Mutating a minibinder against anti-sigma F factor

The target was anti-sigma F factor from the Terrabacteria group.

Target sequence: MENEIKMTFLSKKCNIAVIRNMLGAMLVDNNPTITFINEVKTIVSEAVTNAIVHGYENMDDKYIDLNIKVDSSCISIDIIDCGIGIDDVEKAKEALFSTKSDEERSGLGFTIMEMFSDKMDVISKPNEGTHLHIEKKW

Starting binder sequence: SDEDEKIVAEIVKKFYEPYKPKVKKDGNNKKNKVKEIKKFVKDLYRKIVKVFAKKSKNPEEALRRIDALWDRVKRAIELIIRALLRR

Predicted complex (target, then binder):
């Protein structure tokens, strides 16, 4: 089944629960396994948390764009913030496992998103925000 | 709930304790160690999901229970990763 939802919402943490519930309703007709839908919900939770906590530094008056596309082969998820961005994307993605430093803000969120997705692209520059593109095959 | 937290703790103990001795202390191949740890953590997470799916009356109840526990599960995963990397 094909579908697409585009939304813009405030960087308030309470919106994470709203989005998780929306995902449950959006995907029901695809008959996902409990594992699959829980992994999608987890990916989106971590991505939105990244935008709020790291992108916007816990400010709750900024906007996040979330686009979810569903087709017969995969789910595509795009999360966009206009926050502080990421200085070194590759270093941030591996921060939890780095042997040189463990002072980076937690890389656990990126590790979780990577573990549960088939593709994760991070496009970011300092002070230009962050765009996460994530794909998960059925 | 306190019961659901106990279920998660038992699953983590049951699966982590036997795995911990099997992680090789081979300082020469960190990338393989990281890959193995990631695989274990992913498998552990999926086992937690399956247990709640089996113990719940329907998929919606299972998902709600896991949602309520996510912060606890995420912290357990982080602690496991850091402990295994120190070896």
């Amino acid at each position: 089944m094909e579908n697409e939802i585009k939304m813009t919402f405030l960087s308030k943490k309470c919106n994470i629960a709203v989005i998780r519930n929306m995902l449950g309703a959006m995907l029901v007709d695809n008959n996902p396994t409990i594992t699959f839908i829980n992994e999608v919900k987890t990916i989106v939770s971590e991505a939105v948390t990244n935008a709020i906590v790291h992108g916007y530094e816990n400010m709750d008056d900024k906007y996040i764009d979330l686009n979810i596309k569903v087709d017969s082969s995969c789910i595509s998820i795009d999360i966009i913030d206009c926050g502080i961005g990421i200085d070194d994307v590759e270093k941030a993605k591996e921060a939890l496992f780095s042997t040189k430093s463990d002072e980076e803000r937690s890389g656990l969120g990126f590790t979780i998103m990577e573990m549960f997705s088939d593709k994760m692209d991070v496009i970011s520059k300092p002070n230009e925000g962050t765009h996460l593109h994530i794909e998960k095959k059925w | 709930s306190d019961e659901d937290e106990k279920i998660v703790a038992e699953i983590v103990k049951k699966f982590y304790e036997p795995y911990k001795p099997k992680v090789k202390k081979d300082g020469n191949n960190k990338k393989n160690k990281v890959k193995e740890i990631k695989k274990f953590v992913k498998d552990l997470y999926r086992k937690i999901v399956k247990v709640f799916a089996k113990k719940s009356k329907n998929p919606e109840e299972a998902l709600r229970r896991i949602d309520a526990l996510w912060d606890r599960v995420k912290r357990a995963i982080e602690l496991i990763i850091r402990a295994l990397l120190r070896r």

All structures and effects on binding described here were computed, and none was checked by experiment.

The first mutant, K30A + W70S, was predicted to be beneficial and became the running best. In the binder's third helix, W70 had rested against target T42 and I112 and hydrogen-bonded to target E46, while K30, in the second helix, had only grazed target T99. Neither replacement made a lasting contact, so the contacts did not explain the gain. The bulky indole may have been awkward to accommodate, but the effects of the two mutations could not be separated.

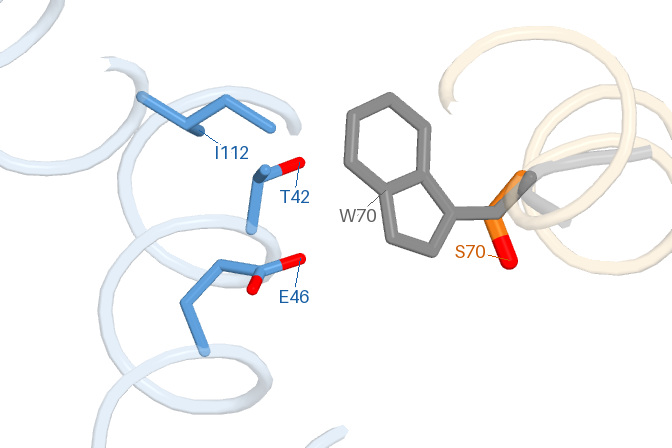
W70S beside target T42, E46 and I112, with the old side chain in gray, the new one in orange and target residues in blue. Dashes in these pictures mark polar contacts in a single prediction; only those that persist from model to model count as bonds in the text.

A62P + L63G was expected to be a much weaker binder and was discarded. In the third helix, binder L63 had nestled against target I34, I37 and N38, and binder A62 had brushed target I34. The mutant could not be placed reliably on the target. Proline and glycine both tend to destabilize helices, and glycine also removed a hydrophobic side chain, so either mutation could have been responsible.

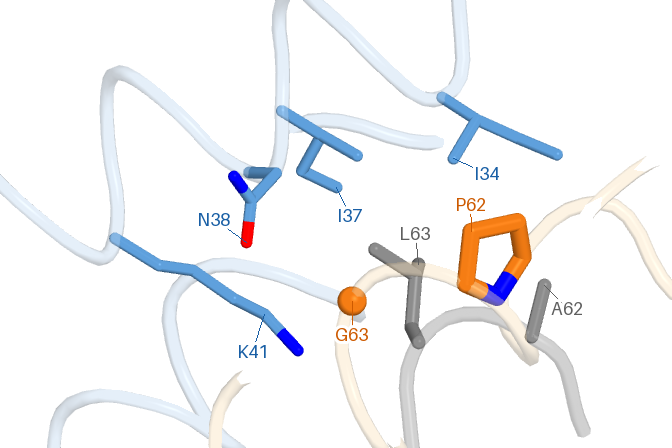
A62P + L63G laid onto the earlier design's pose, with target I34, I37, N38 and K41.

V49M was predicted to be neutral and was not kept. The valine, in the binder's second helix, had touched target I34 and T35, whereas the longer methionine lay against T35 and N38. Binder A53 and A62 took up contact with target I34 as binder P59 lost it, suggesting that this patch could repack around a flexible nonpolar side chain.

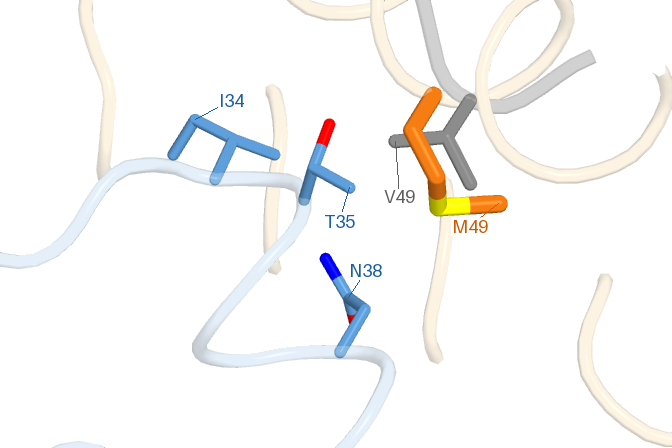
V49M with target I34, T35 and N38.

K38H, also in the second helix, was predicted to be deleterious. The lysine had lain against target F97 and formed a salt bridge with target E114, while histidine instead touched target T111 and M115. Being shorter and mostly uncharged, histidine probably could not replace what lysine's reach and charge had supplied in this design. K38 stayed.

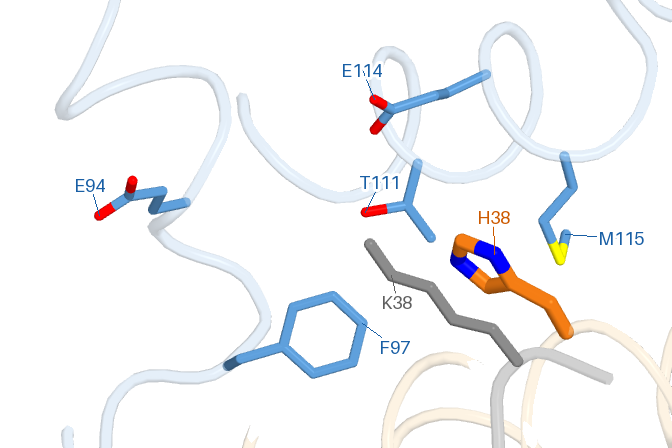
K38H among target E94, F97, T111, E114 and M115.

For R46E, the predicted effect was strongly deleterious. From the second helix, binder R46 had leaned on target T35 and paired with target E39, despite the nearby positive charge of target K136. Glutamate made no stable contact, and binder K38 and K42 also lost interactions with target F97, E114 and the M115 backbone. Repulsion from target E39 plausibly disturbed this side of the interface, and the mutant was dropped.

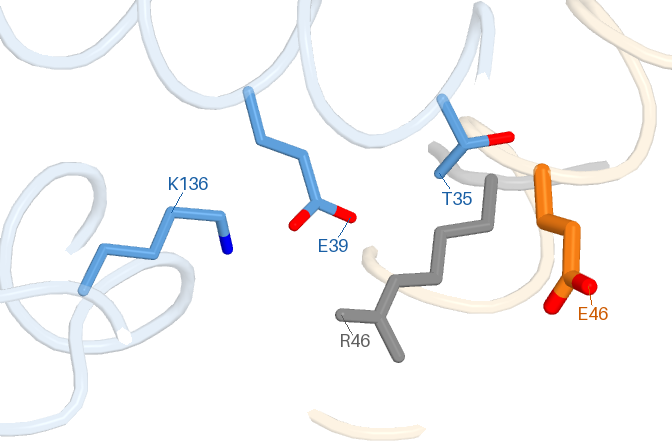
R46E with target T35, E39 and K136.

I77G was expected to leave binding about the same and was not adopted. The isoleucine, in the binder's third helix, had only skimmed target L108, and glycine made no persistent contact. Binder I81 moved from target F97 to L108, among other rearrangements. The side chain at position 77 apparently contributed little at this stage.

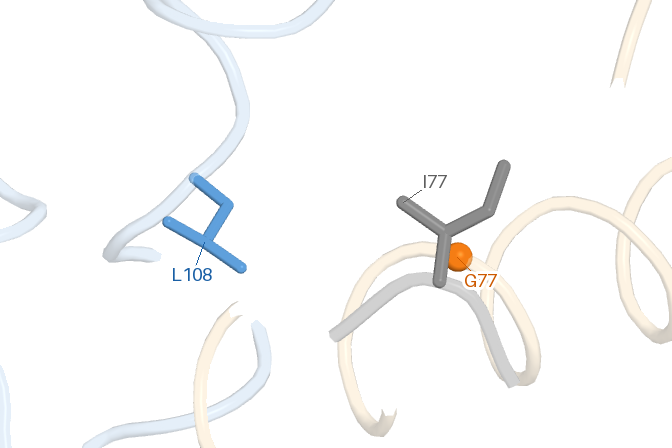
I77G beside target L108.

E78Y was predicted to be neutral, leaving the running best unchanged. In the third helix, the glutamate had contacted target L108. Tyrosine spread across target L96, E104 and L108 and hydrogen-bonded to E104, while binder R82 gained hydrogen bonds to the target backbone at L96 and S98. Why this broader footprint brought no advantage was not evident from the contacts.

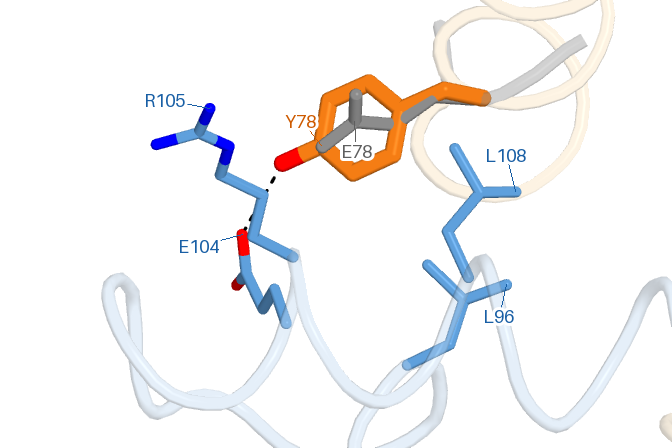
E78Y among target L96, E104, R105 and L108.

The second-helix mutant R46Y + K50E was expected to be a weaker binder and was set aside. Tyrosine preserved the contact with target T35 but offered target E39 a hydrogen bond in place of arginine's salt bridge. Binder K50 had lightly touched target T35, and glutamate there had no regular partner. Both mutations made the binder less positive near an acidic target residue, so either may have contributed.

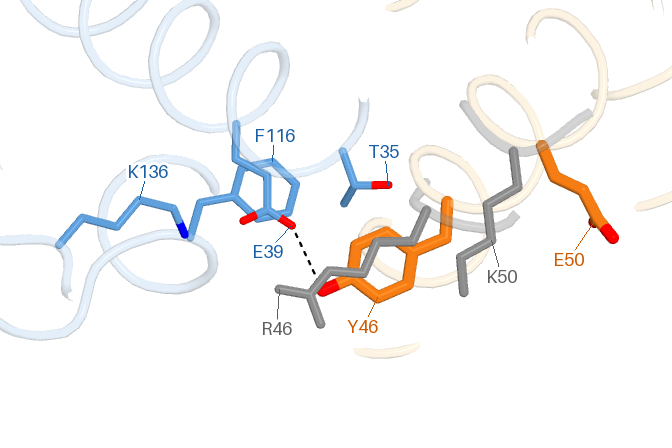
R46Y + K50E with target T35, E39, F116 and K136.

R46L was predicted to be strongly deleterious and was rejected. No dependable bound arrangement emerged, so the new contacts could not be assessed. Leucine has neither the charge nor the hydrogen-bond donors with which arginine had engaged target E39. The result suggested that a nonpolar side chain beside target T35 was not enough.

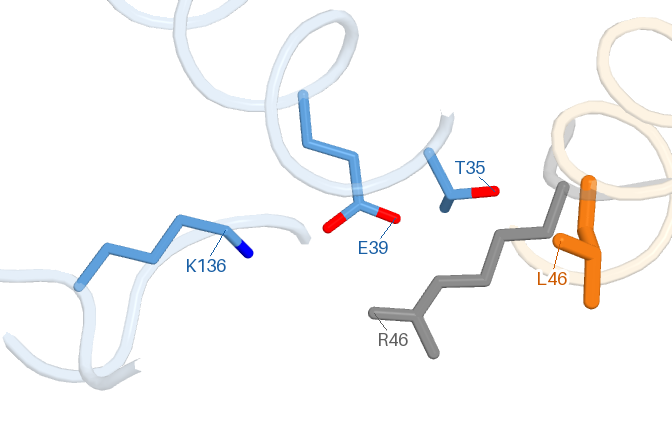
R46L with target T35, E39 and K136.

With A62V, the design was expected to be a much weaker binder, so alanine was retained. Valine pressed more fully against target I34 than alanine had, but the neighboring binder L63 lost its own contact with I34, and binder R82 lost a salt bridge to target E104. The branched side chain, which also suits a helix less well, may have crowded out more useful packing.

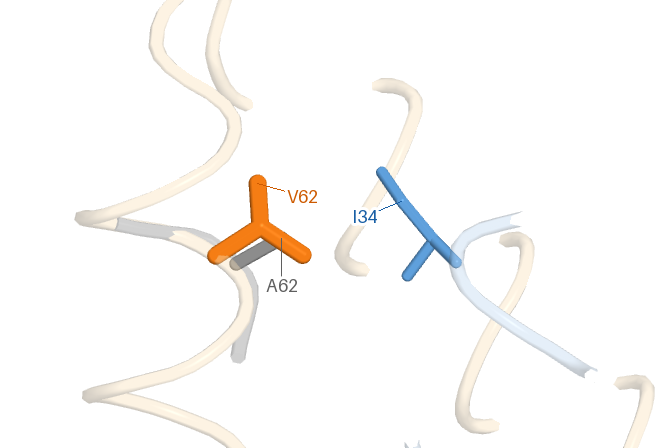
A62V beside target I34.

V41F, in the second helix, was predicted to be highly deleterious and was not carried forward. Valine had sat against target M115, and phenylalanine reached target L108 and I112 as well. Elsewhere, however, binder R46 came away from target T35 and binder R82 from target E104. Although chemically suited to this hydrophobic patch, the ring was perhaps too large to let the rest of the binder settle.

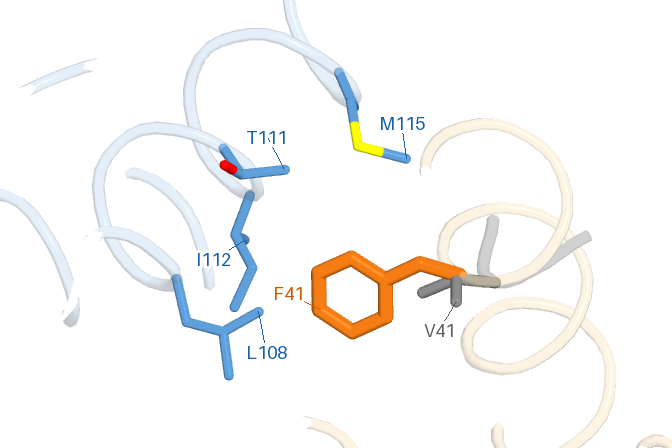
V41F among target L108, T111, I112 and M115.

R46K was expected to be a far weaker binder, and arginine again stayed. Lysine kept the positive charge but made only glancing contact with target T35 and E39, without the salt bridge, and binder R82 lost its pairing with target E104. Together with the glutamate, tyrosine and leucine mutants, this suggested that the position depended on arginine's reach and its broad, hydrogen-bonding guanidinium group, beyond charge alone.

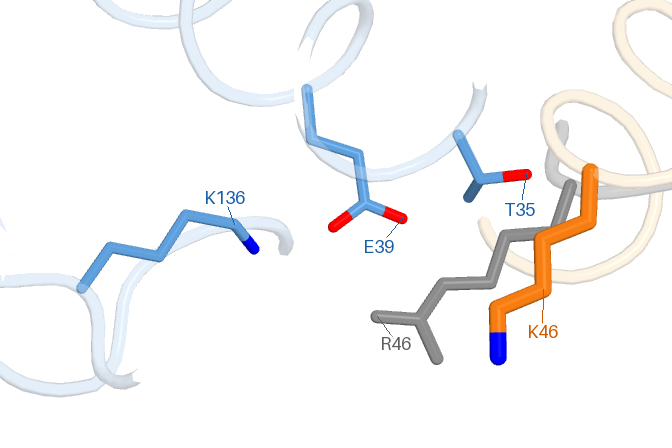
R46K with target T35, E39 and K136.

K74R was predicted to be beneficial and joined K30A + W70S in the running best. In the third helix, lysine had lain along target E46, L108 and I112 and formed a salt bridge with E46. Arginine kept that bridge and the L108 contact but exchanged I112 for target R105, a residue of like charge. Its guanidinium group may have engaged target E46 well enough to outweigh the repulsion, although the contacts alone did not establish this.

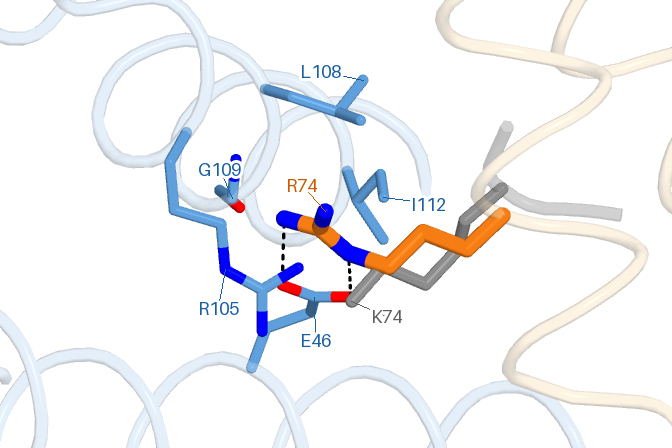
K74R among target E46, R105, L108, G109 and I112.

For V34T, the prediction was neutral, and the mutation was not kept. Both valine and threonine at this second-helix position rested on target F97. The two are similar in size and branching, so shape probably mattered more here than a wholly nonpolar surface.

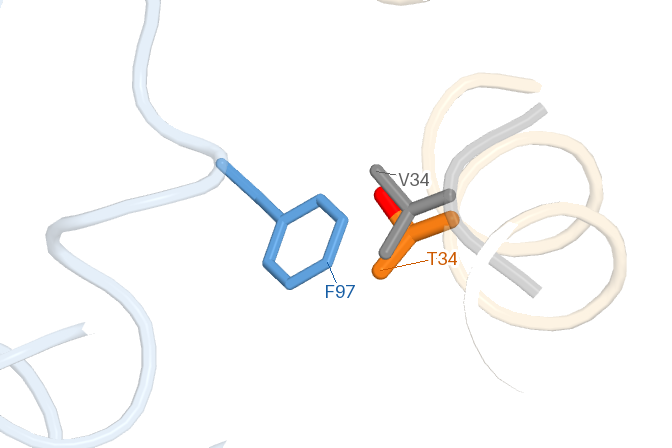
V34T beside target F97.

P18I was expected to be a stronger binder and became the running best. The position lay in the binder's first helix, and neither residue had a sustained contact with the target. Elsewhere, binder I37 met target F97, binder Y45 met target T42, and binder E78 formed a salt bridge with target R105. Binder K38 lost its bridge to target E114, binder K42 lost its hydrogen bond to the target M115 backbone, and binder R46 was no longer close to target K136. Removing proline may have regularized the first helix and indirectly adjusted the two binding helices.

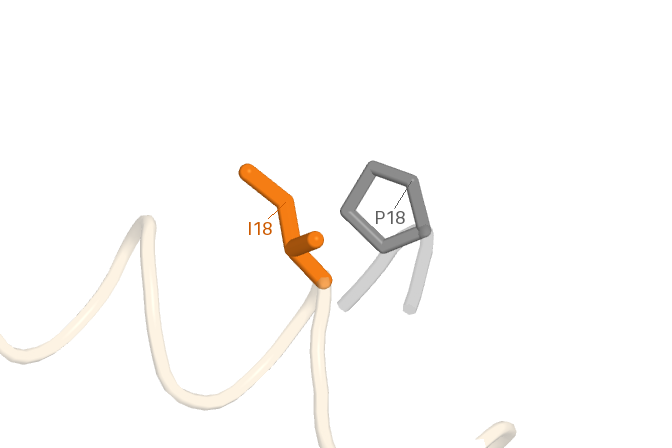
P18I, with no target residue close enough to be drawn.

K42R was predicted to be neutral and was not retained. In the running best, this second-helix lysine lay against target M115 and F116. Arginine touched only F116, and binder I37 and L85 lost contact with target F97. Either long, basic side chain seemed acceptable here.

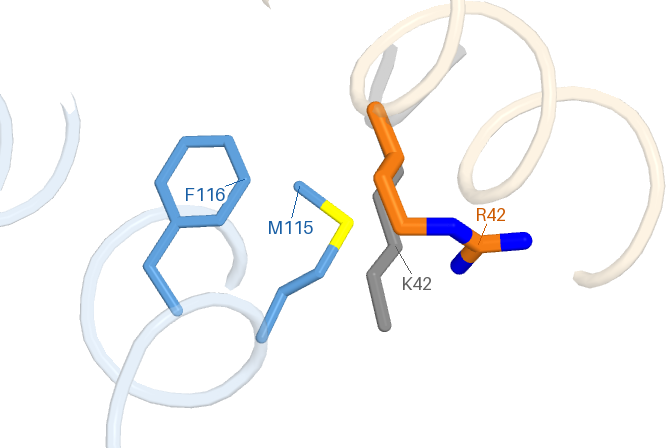
K42R with target M115 and F116.

A62G + D67M, both in the third helix, was predicted to be strongly deleterious and was discarded. Binder D67 had formed salt bridges with target R20 and K41, whereas methionine lay against target S45, and glycine gave up alanine's light touch on target I34. The binder shifted on the target, its V41 leaving target M115 and its Y45 leaving target T42. Loss of the charged anchor was a plausible cause, though glycine could also have loosened the helix.

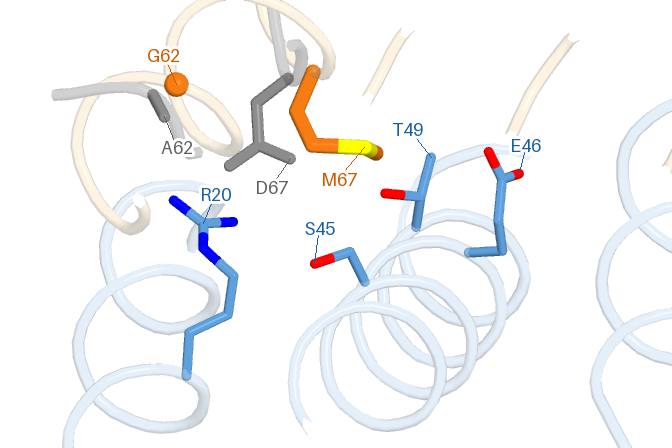
A62G + D67M, with the old binder laid onto the new pose beside target R20, S45, E46 and T49.

D67N was expected to be a weaker binder, so aspartate remained. Asparagine hydrogen-bonded to target R20 and N21 in place of the salt bridges to target R20 and K41, and the pairing of binder E78 with target R105 also disappeared. Because the two side chains are nearly the same size, the result pointed to the value of a negative charge at this basic patch.

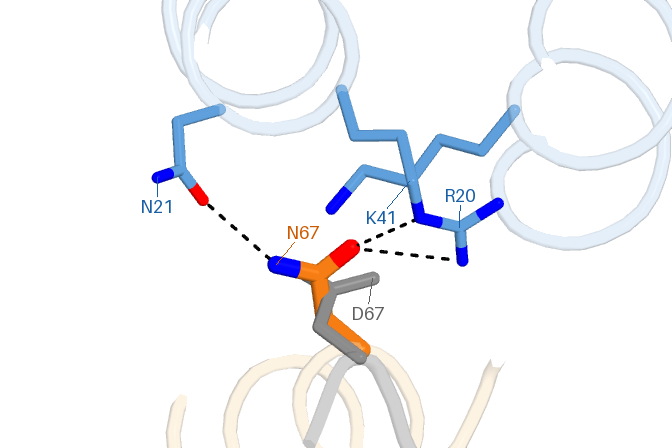
D67N with target R20, N21 and K41.

The predicted effect of D67S + R74Q was strongly deleterious, and the running best stood. Neither new side chain kept a steady hold on the target, so the salt bridges to target R20, K41 and E46 were lost, along with arginine's packing against target L108 and I112. The binder also changed position. The third helix had probably lost its main electrostatic anchors, although the share due to each mutation was unknown.

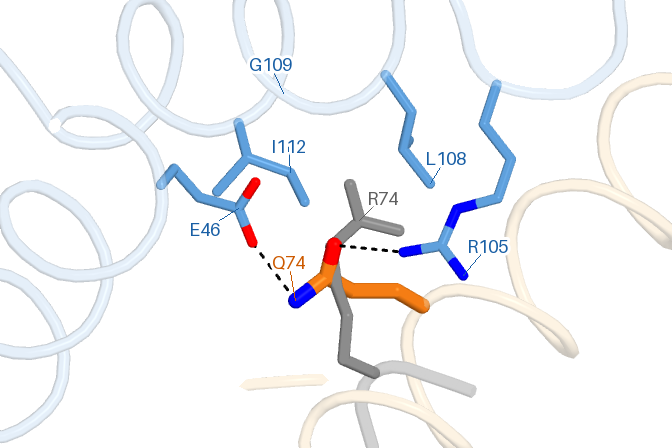
R74Q among target E46, R105, L108, G109 and I112.

The best design overall carried P18I + K30A + W70S + K74R. It was predicted to be a much stronger binder than the starting design, and its interface was modeled with confidence.

Final binder sequence: SDEDEKIVAEIVKKFYEIYKPKVKKDGNNAKNKVKEIKKFVKDLYRKIVKVFAKKSKNPEEALRRIDALSDRVRRAIELIIRALLRR

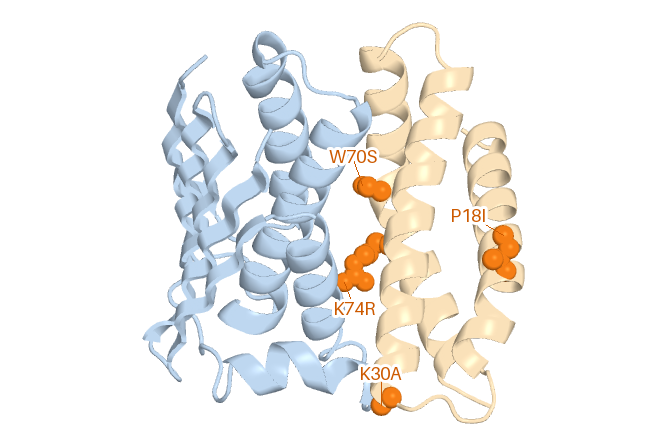
The whole final complex, with the target in pale blue, the binder in pale orange and side chains that differ from the start as orange spheres.

Against this target, the predictions favored a binder with well-placed charged anchors: arginine at position 46 for target E39, aspartate at 67 for target R20 and K41, and arginine in preference to lysine at 74 for target E46. Around these, they favored closely fitted packing, with a modest side chain such as valine at binder position 41 against target M115 and alanine at 62 beside target I34. In the final model, binder V49, P59 and L63 covered the region around target I34, binder Y45 lay on target T42 and F116, binder I77 and I81 met target L108, and binder V34, I37 and L85 surrounded target F97. Lysine was preferred to histidine at binder position 38, isoleucine to proline at 18, and the small residues at 30 and 70 were favored as a pair.

Binder positions 34, 42, 49, 77 and 78 each tolerated the one substitution tried, without predicted gain. The predictions argued against replacing binder R46, even with lysine, against neutralizing binder D67, and against adding bulk at 41 or 62. They also disfavored the double mutants that put proline or glycine at 62 or 63. Additional contact at one position was no assurance of stronger predicted binding, particularly when it came at the expense of established packing and salt bridges.